# Shaping a minibinder against a TonB C-terminal domain-containing protein

Let's begin with our starting design, a helical minibinder of 80 residues, which lays its first two helices against a TonB C-terminal domain-containing protein from Rhodanobacteraceae.

Target: MSPQQQQQFRCEQTREQIQQQLSNKVKSPSDEANLKSLRESERISCAPPLVSPPASAAAMPAKYPAQAMRQHHQGVVIVQVELAADGSVTGDSVYQSSGFLDLDRSAMEAVRGWHFDTRLGLSLRVPVRFNLAN

Starting binder: SLTREEQIEATRDRLAFLTREYRLMRKDPEATADDYKFLRSQVREAKRKAAKVNNELYEIAVSLEKLILEALARLAAAAQ

In silico complex, binder last:
Amino acid sequence: MSPQQQQQFRCEQTREQIQQQLSNKVKSPSDEANLKSLRESERISCAPPLVSPPASAAAMPAKYPAQAMRQHHQGVVIVQVELAADGSVTGDSVYQSSGFLDLDRSAMEAVRGWHFDTRLGLSLRVPVRFNLAN
Amino acid sequence: SLTREEQIEATRDRLAFLTREYRLMRKDPEATADDYKFLRSQVREAKRKAAKVNNELYEIAVSLEKLILEALARLAAAAQ
């Protein structure tokens, strides 16, 4: 079993344990502490999947800011997106900065117009690349 | 999975980056209100993370956000 498969298995086990805890009708302080610990473990083991930019990214690419071009800023922004059921973006945040605020902003503005495949879930991570072609 | 100490260091590095971006933006005559609003949004996120791990970092984020709000107020006054 690959490390990625092991992480997914731990994520699914943690989520199953949470469901079992929520189905219990006894709500003691130790039950609440256990649930809190399980939710923390869920956040660690269930990181949003990293996906390639969707087809809509080609139609609505991130704009390379003019100031970034003049200053030779390059890099990759990883954006975390929250999705509606139709794949439209309802929330976004910088998961990993490019190291340049102008690139980070352009990436977030672009992903807000993209549509994602929801088969992997409603919380995803997507890289947005800024390279100078010359 | 980051330890608490790694979370503190990451938040410190993020706030240092945002502080440098503020200083560059302050010197840029072409900086707009939208530029400062985006910077503020990043500082607010760093502030929420700092609140969970380190009071000194939280206060740095609060002070930086105050400076950004003052810059926004100056731009709004100049536009009127």

The binder's Phe17 rests against target Gly99, Phe100 and Leu101, and its Phe38 against target Leu101, Asp104, Arg105 and Met108. Binder Glu21 and Leu39 also meet that leucine, while binder Asp35 forms a salt bridge with target Arg105.

Nothing here is measured: every structure and every effect on binding is computed. Each step makes substitutions in the best binder so far, which we'll call the reference.

## 1. Gln42Glu and Glu45Arg

The Gln42Glu, Glu45Arg variant is predicted to bind worse. In the binder's second helix, Gln42 grazes target Val94, Leu101 and Met108, and Glu45 grazes target Ser93 and Val94. The variant cannot be placed reliably, so its contacts are unknown. New charge beside a hydrophobic patch may be costly. We keep the starting design.

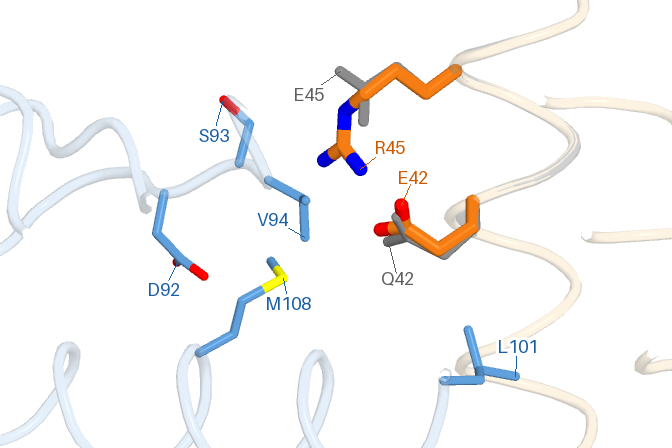
Gln42Glu and Glu45Arg overlaid on the earlier pose, with old side chains gray, new ones orange, and target residues, including Val94, Leu101 and Met108, blue. Throughout, dashed lines are the polar contacts of just the one model drawn; some don't hold up in repeat predictions, and the text doesn't count them.

## 2. Glu21Ser and Asp28Asn

So here's the prediction for Glu21Ser with Asp28Asn: it binds far better. Serine in the first helix still meets target Leu101, and the loop asparagine brushes target Gln67 as the aspartate does. Removing a charge beside the leucine may help, though we can't divide the credit. This becomes the reference.

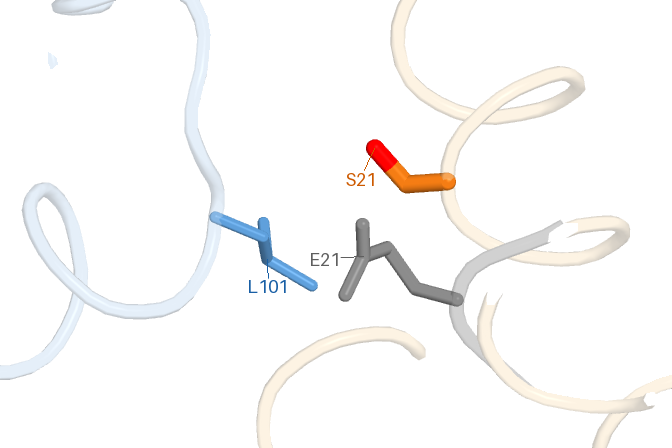
Glu21Ser beside target Leu101.

## 3. Ile60Lys and Ile68Thr

With Ile60Lys and Ile68Thr, computed binding is stronger than the reference's. Both sit in the third helix, without lasting target contact before or after. Elsewhere, binder Phe38 regains its starting contact with target Asp104, so the benefit may be indirect. We carry both forward.

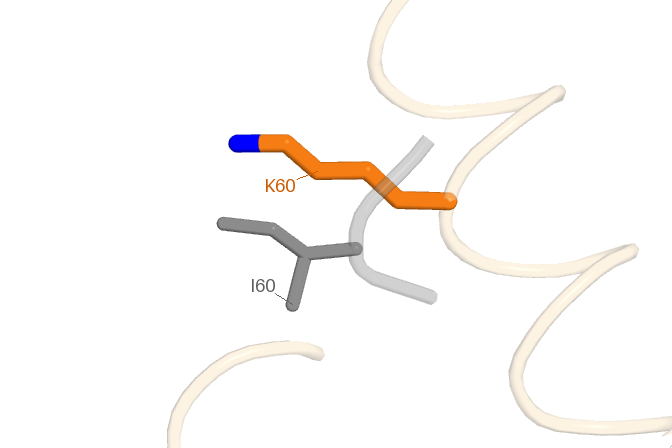
Ile60Lys, with no target residue near enough to draw.

## 4. Glu30Gln and Phe38Lys

Our model estimates that Glu30Gln with Phe38Lys greatly diminishes binding. The first removes the loop's salt bridge to target Arg70. The second replaces the ring lying against target Leu101 and Met108 with a positive charge, near target Arg105. Either could hurt, and no dependable pose emerges. We discard both.

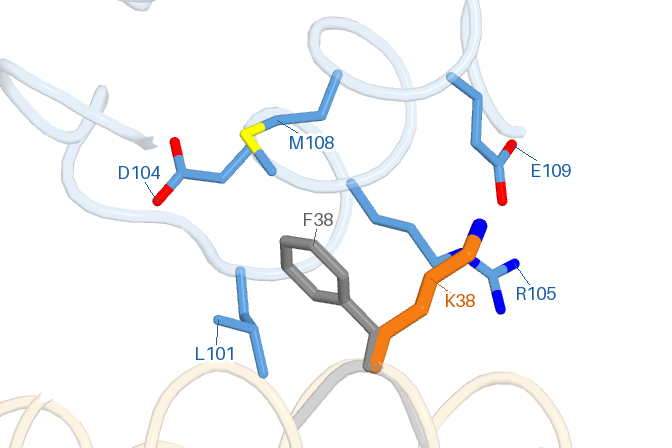
Phe38Lys overlaid on the earlier pose, near target Leu101, Arg105 and Met108.

## 5. Ser1Asn and Phe38Asn

Once Ser1Asn and Phe38Asn are introduced, we expect a much weaker binder. In the reference, the terminal serine lies against target Glu42; the variant's placement is uncertain. A small, polar asparagine would cover the target's hydrophobic patch poorly, which makes position 38 my suspect, without proving it. The reference stays.

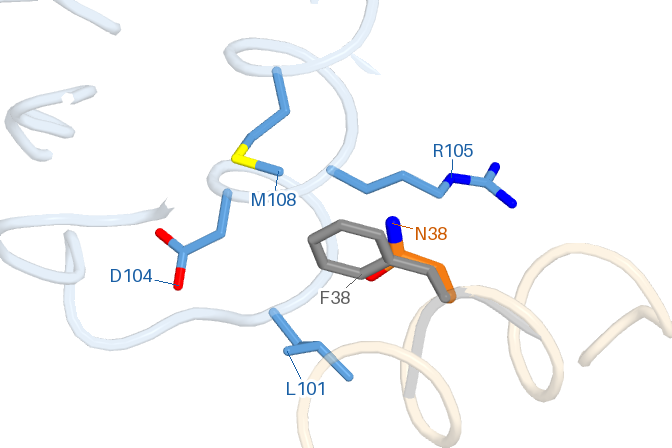
Phe38Asn overlaid on the earlier pose, near target Leu101, Arg105 and Met108.

## 6. Arg14Glu and Asp34Val

Now look at Arg14Glu with Asp34Val, where the predicted call is sharply reduced binding. Binder Arg14 skims target Val94, Ser97 and Asp104; glutamate holds none of these, and might be repelled by the aspartate. Binder Asp34 has a backbone hydrogen bond with target Arg105, whereas valine simply leans on it, offering no complementary charge. Neither is kept.

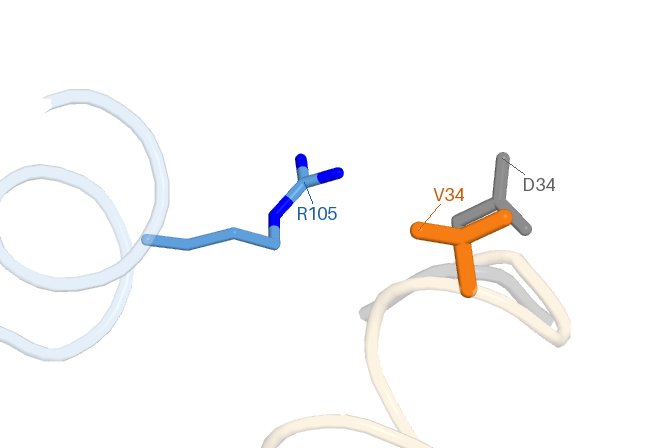
Asp34Val beside target Arg105.

## 7. Leu2Phe and Ser21His

The Leu2Phe, Ser21His variant is modelled as binding far worse. Near the binder's N-terminus, phenylalanine extends the leucine's contact with target Arg43 to Arg39 and Glu42. Histidine still meets target Leu101. Its bulk may fit poorly, but the contacts alone don't explain the loss, and we drop both.

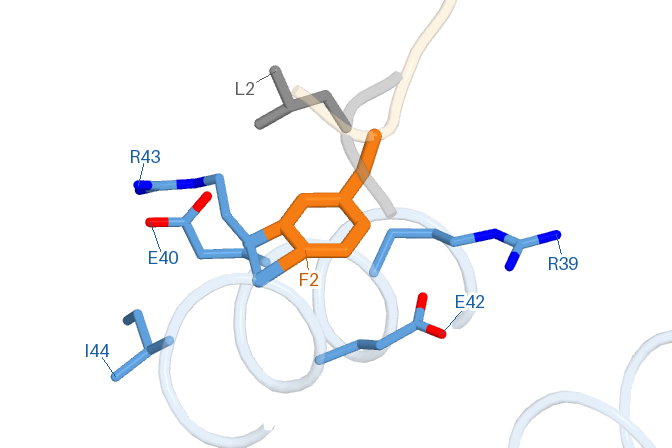
Leu2Phe near target Arg39, Glu42 and Arg43.

## 8. Ala10Leu

Here's what the model says about Ala10Leu: it binds better. Neither side chain at this first-helix position keeps contact with the target. Leucine might steady the binder's own core, though that is only an inference. This is our new reference.

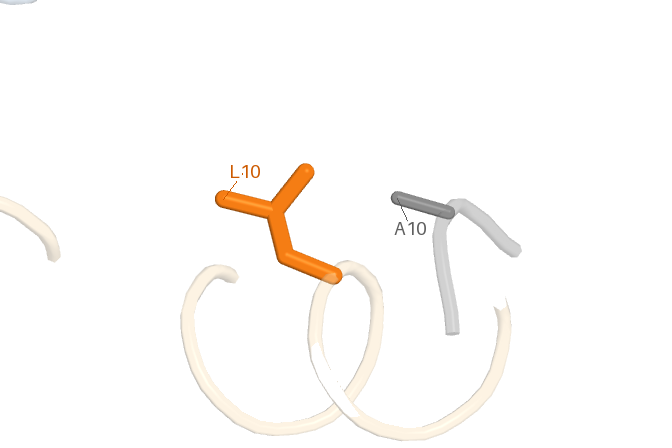
Ala10Leu, with no target residue near enough to draw.

## 9. Tyr36Phe and Leu69Asp

For Tyr36Phe with Leu69Asp, predicted binding is about as strong as the reference's. These positions, in the second and third helices, stay clear of the target in both designs, which may be why losing a hydroxyl and adding a charge matter little. We leave the reference alone.

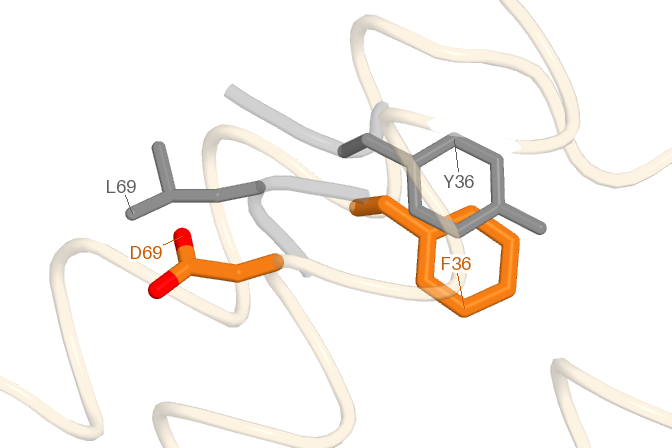
Tyr36Phe and Leu69Asp, with no target residue near enough to draw.

## 10. Glu6Asp and Glu45Gln

The model estimates that Glu6Asp with Glu45Gln cuts binding substantially. Binder Glu6 lies against target Arg39, although the like-charged target Glu42 is close by. The shorter aspartate loses that contact, perhaps for lack of reach. Glutamine at 45 only grazes the target, adding Asp92 and Val94 to Ser93. We take neither.

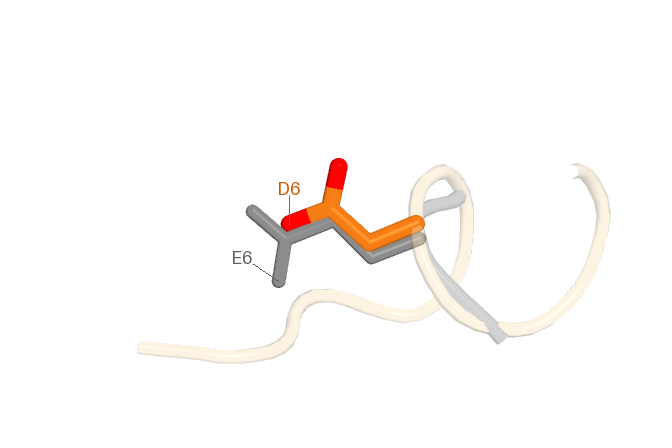
Glu6Asp, with the old binder overlaid on the new pose and no target residue near enough to draw.

## 11. Ile8Val and Leu69Asp

With Ile8Val and Leu69Asp in place, the binder is expected to be neither tighter nor weaker. Trimming the first-helix isoleucine neither makes nor breaks a steady target contact, and position 69 again stays out of the interface. The reference stands.

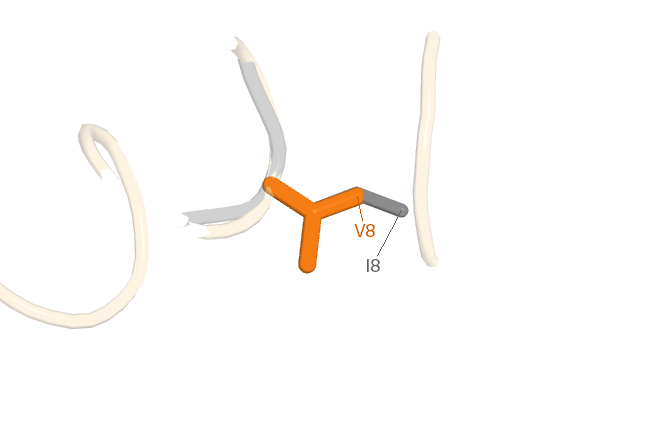
Ile8Val, with the old binder overlaid on the new pose and no target residue near enough to draw.

## 12. Leu2Glu and Leu18Tyr

Next come Leu2Glu and Leu18Tyr, and the forecast is reduced binding. Binder Leu2 has no lasting contact in this reference, while glutamate brushes target Gln6 and Arg10. Tyrosine sits more fully against target Leu101 than the leucine does, and binder Arg14 gains hydrogen bonds to the backbone of target Val94 and Tyr95. These gains leave the decline unexplained, and we set the pair aside.

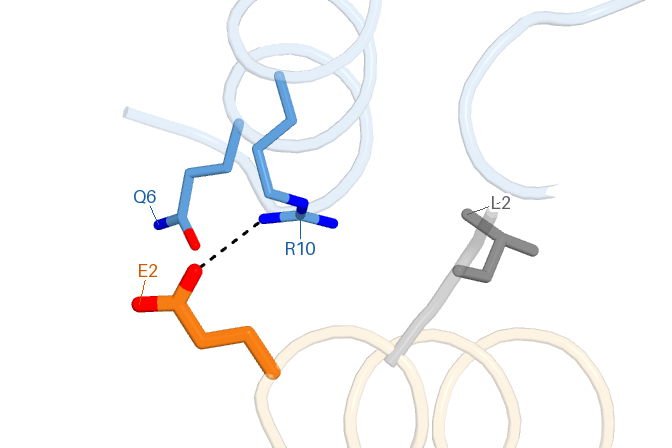
Leu2Glu near target Gln6 and Arg10, with the old binder overlaid on the new pose.

## 13. Glu6Leu and Ser21Ala

The Glu6Leu, Ser21Ala variant binds far worse, by prediction. Leucine contacts target Arg39, Glu42 and Arg43, all charged, and alanine only skims target Leu101. Binder Ser1 and Thr3 gain hydrogen bonds with target Arg15 and Glu42, respectively, but binder Asp34 loses the salt bridge it now makes with target Arg105. That may be a poor trade. We keep the reference.

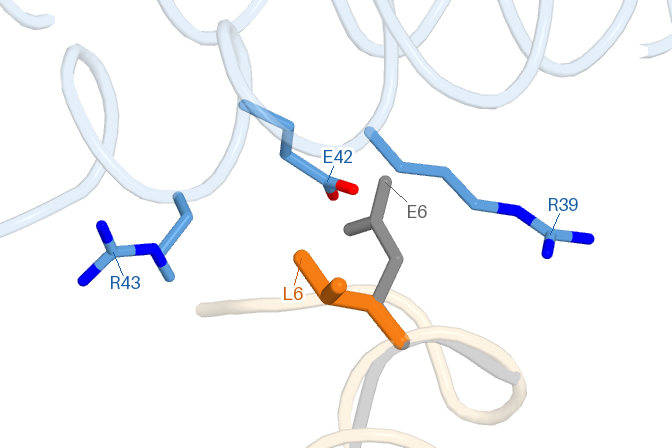
Glu6Leu near target Arg39, Glu42 and Arg43, with the old binder overlaid on the new pose.

## 14. Glu6Leu and Arg14Trp

And here's the prediction for Glu6Leu with Arg14Trp: it binds worse. Leucine trades target Arg39 for Glu42 and Arg43. Tryptophan settles against target Val94 and Ser97 but gives up the arginine's light touch on target Asp104. Binder Ser1 and Thr3 again gain contacts, yet losing two charges near oppositely charged partners may outweigh them. Neither substitution goes forward.

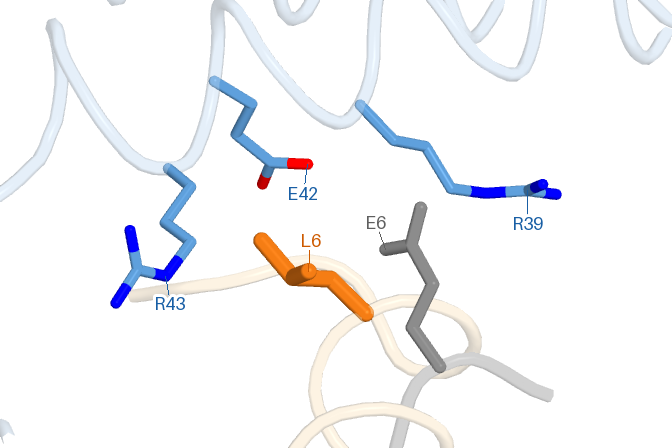
Glu6Leu near target Arg39, Glu42 and Arg43.

## 15. Phe17Asn

For Phe17Asn alone, computed binding falls far below the reference's. The phenylalanine covers target Gly99, Phe100 and Leu101, and with asparagine the model finds no convincing arrangement. A small amide presumably cannot replace that broad nonpolar face. We retain Phe17.

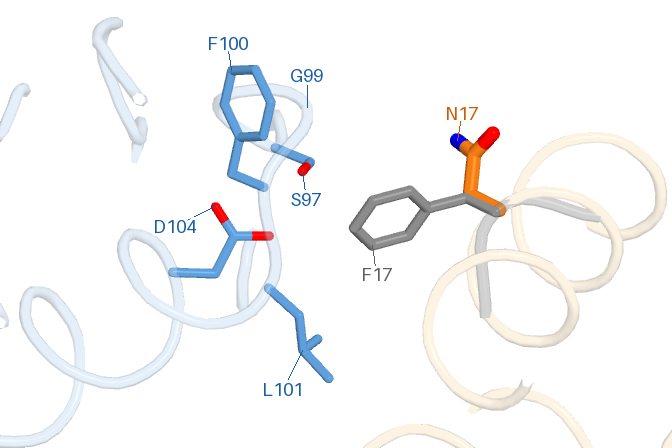
Phe17Asn overlaid on the earlier pose, near target Gly99, Phe100 and Leu101.

## 16. Phe17Leu and Phe38Met

Our model estimates that Phe17Leu with Phe38Met severely weakens binding. Both rings flanking target Leu101 give way to other hydrophobic side chains, and the pose again becomes unreliable. This suggests that ring size or shape matters at one position at least. Both phenylalanines stay.

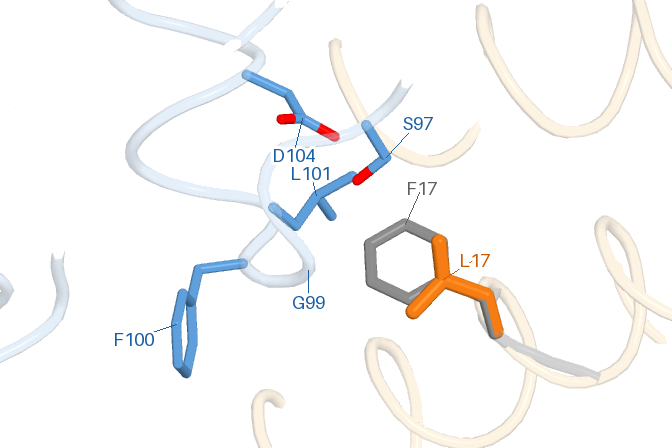
Phe17Leu overlaid on the earlier pose, near target Gly99, Phe100 and Leu101.

## 17. Thr11Ile

Once Thr11Ile is introduced, predicted binding is about the same. This first-helix position makes no steady target contact with either side chain, so the extra hydrophobicity apparently finds no partner. We keep threonine.

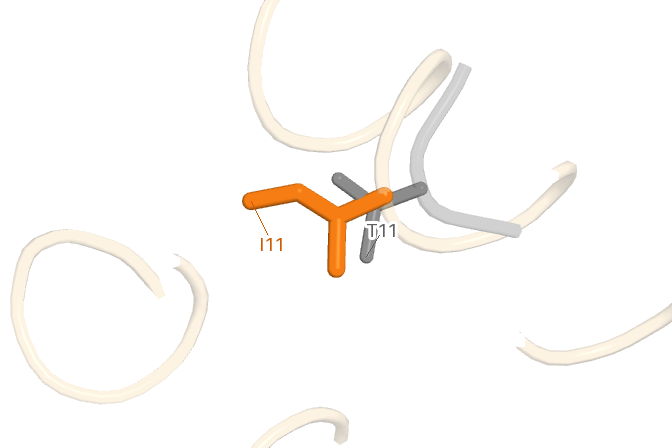
Thr11Ile, with no target residue near enough to draw.

## What this target wants

The best design is the reference from step 8, carrying Ala10Leu, Glu21Ser, Asp28Asn, Ile60Lys and Ile68Thr. It is predicted to bind far better than the start, with a confidently modelled interface.

Final binder: SLTREEQIELTRDRLAFLTRSYRLMRKNPEATADDYKFLRSQVREAKRKAAKVNNELYEKAVSLEKLTLEALARLAAAAQ

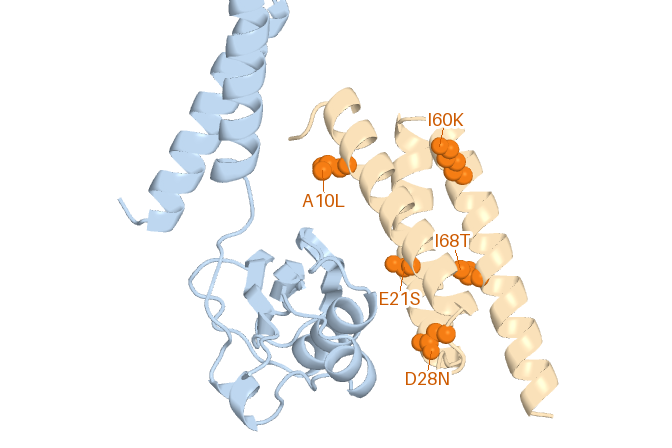
The final complex, with the target pale blue, the binder pale orange, and side chains that differ from the start as orange spheres.

The predictions favor a nonpolar center around target Leu101, built from binder Phe17, Phe38 and Leu39. The case for Phe17 is the most direct, since Phe38 is only ever replaced alongside another residue. Beside them, a small, neutral serine looks best at binder position 21, though that evidence also comes from paired substitutions.

Around this center, the favored design offers polar partners: binder Asp34 and Asp35 for target Arg105, binder Glu30 for target Arg70, binder Asn28 hydrogen-bonding to target Gln67, and binder Glu6 reaching target Arg39. It also keeps Arg14 near target Asp104. Away from the interface, Leu10 and the Lys60 and Thr68 pair improve predicted binding for reasons that remain uncertain.

The predictions argue against giving up the aromatic rings, stripping those surrounding charges, or accepting a substitution merely because it adds contacts.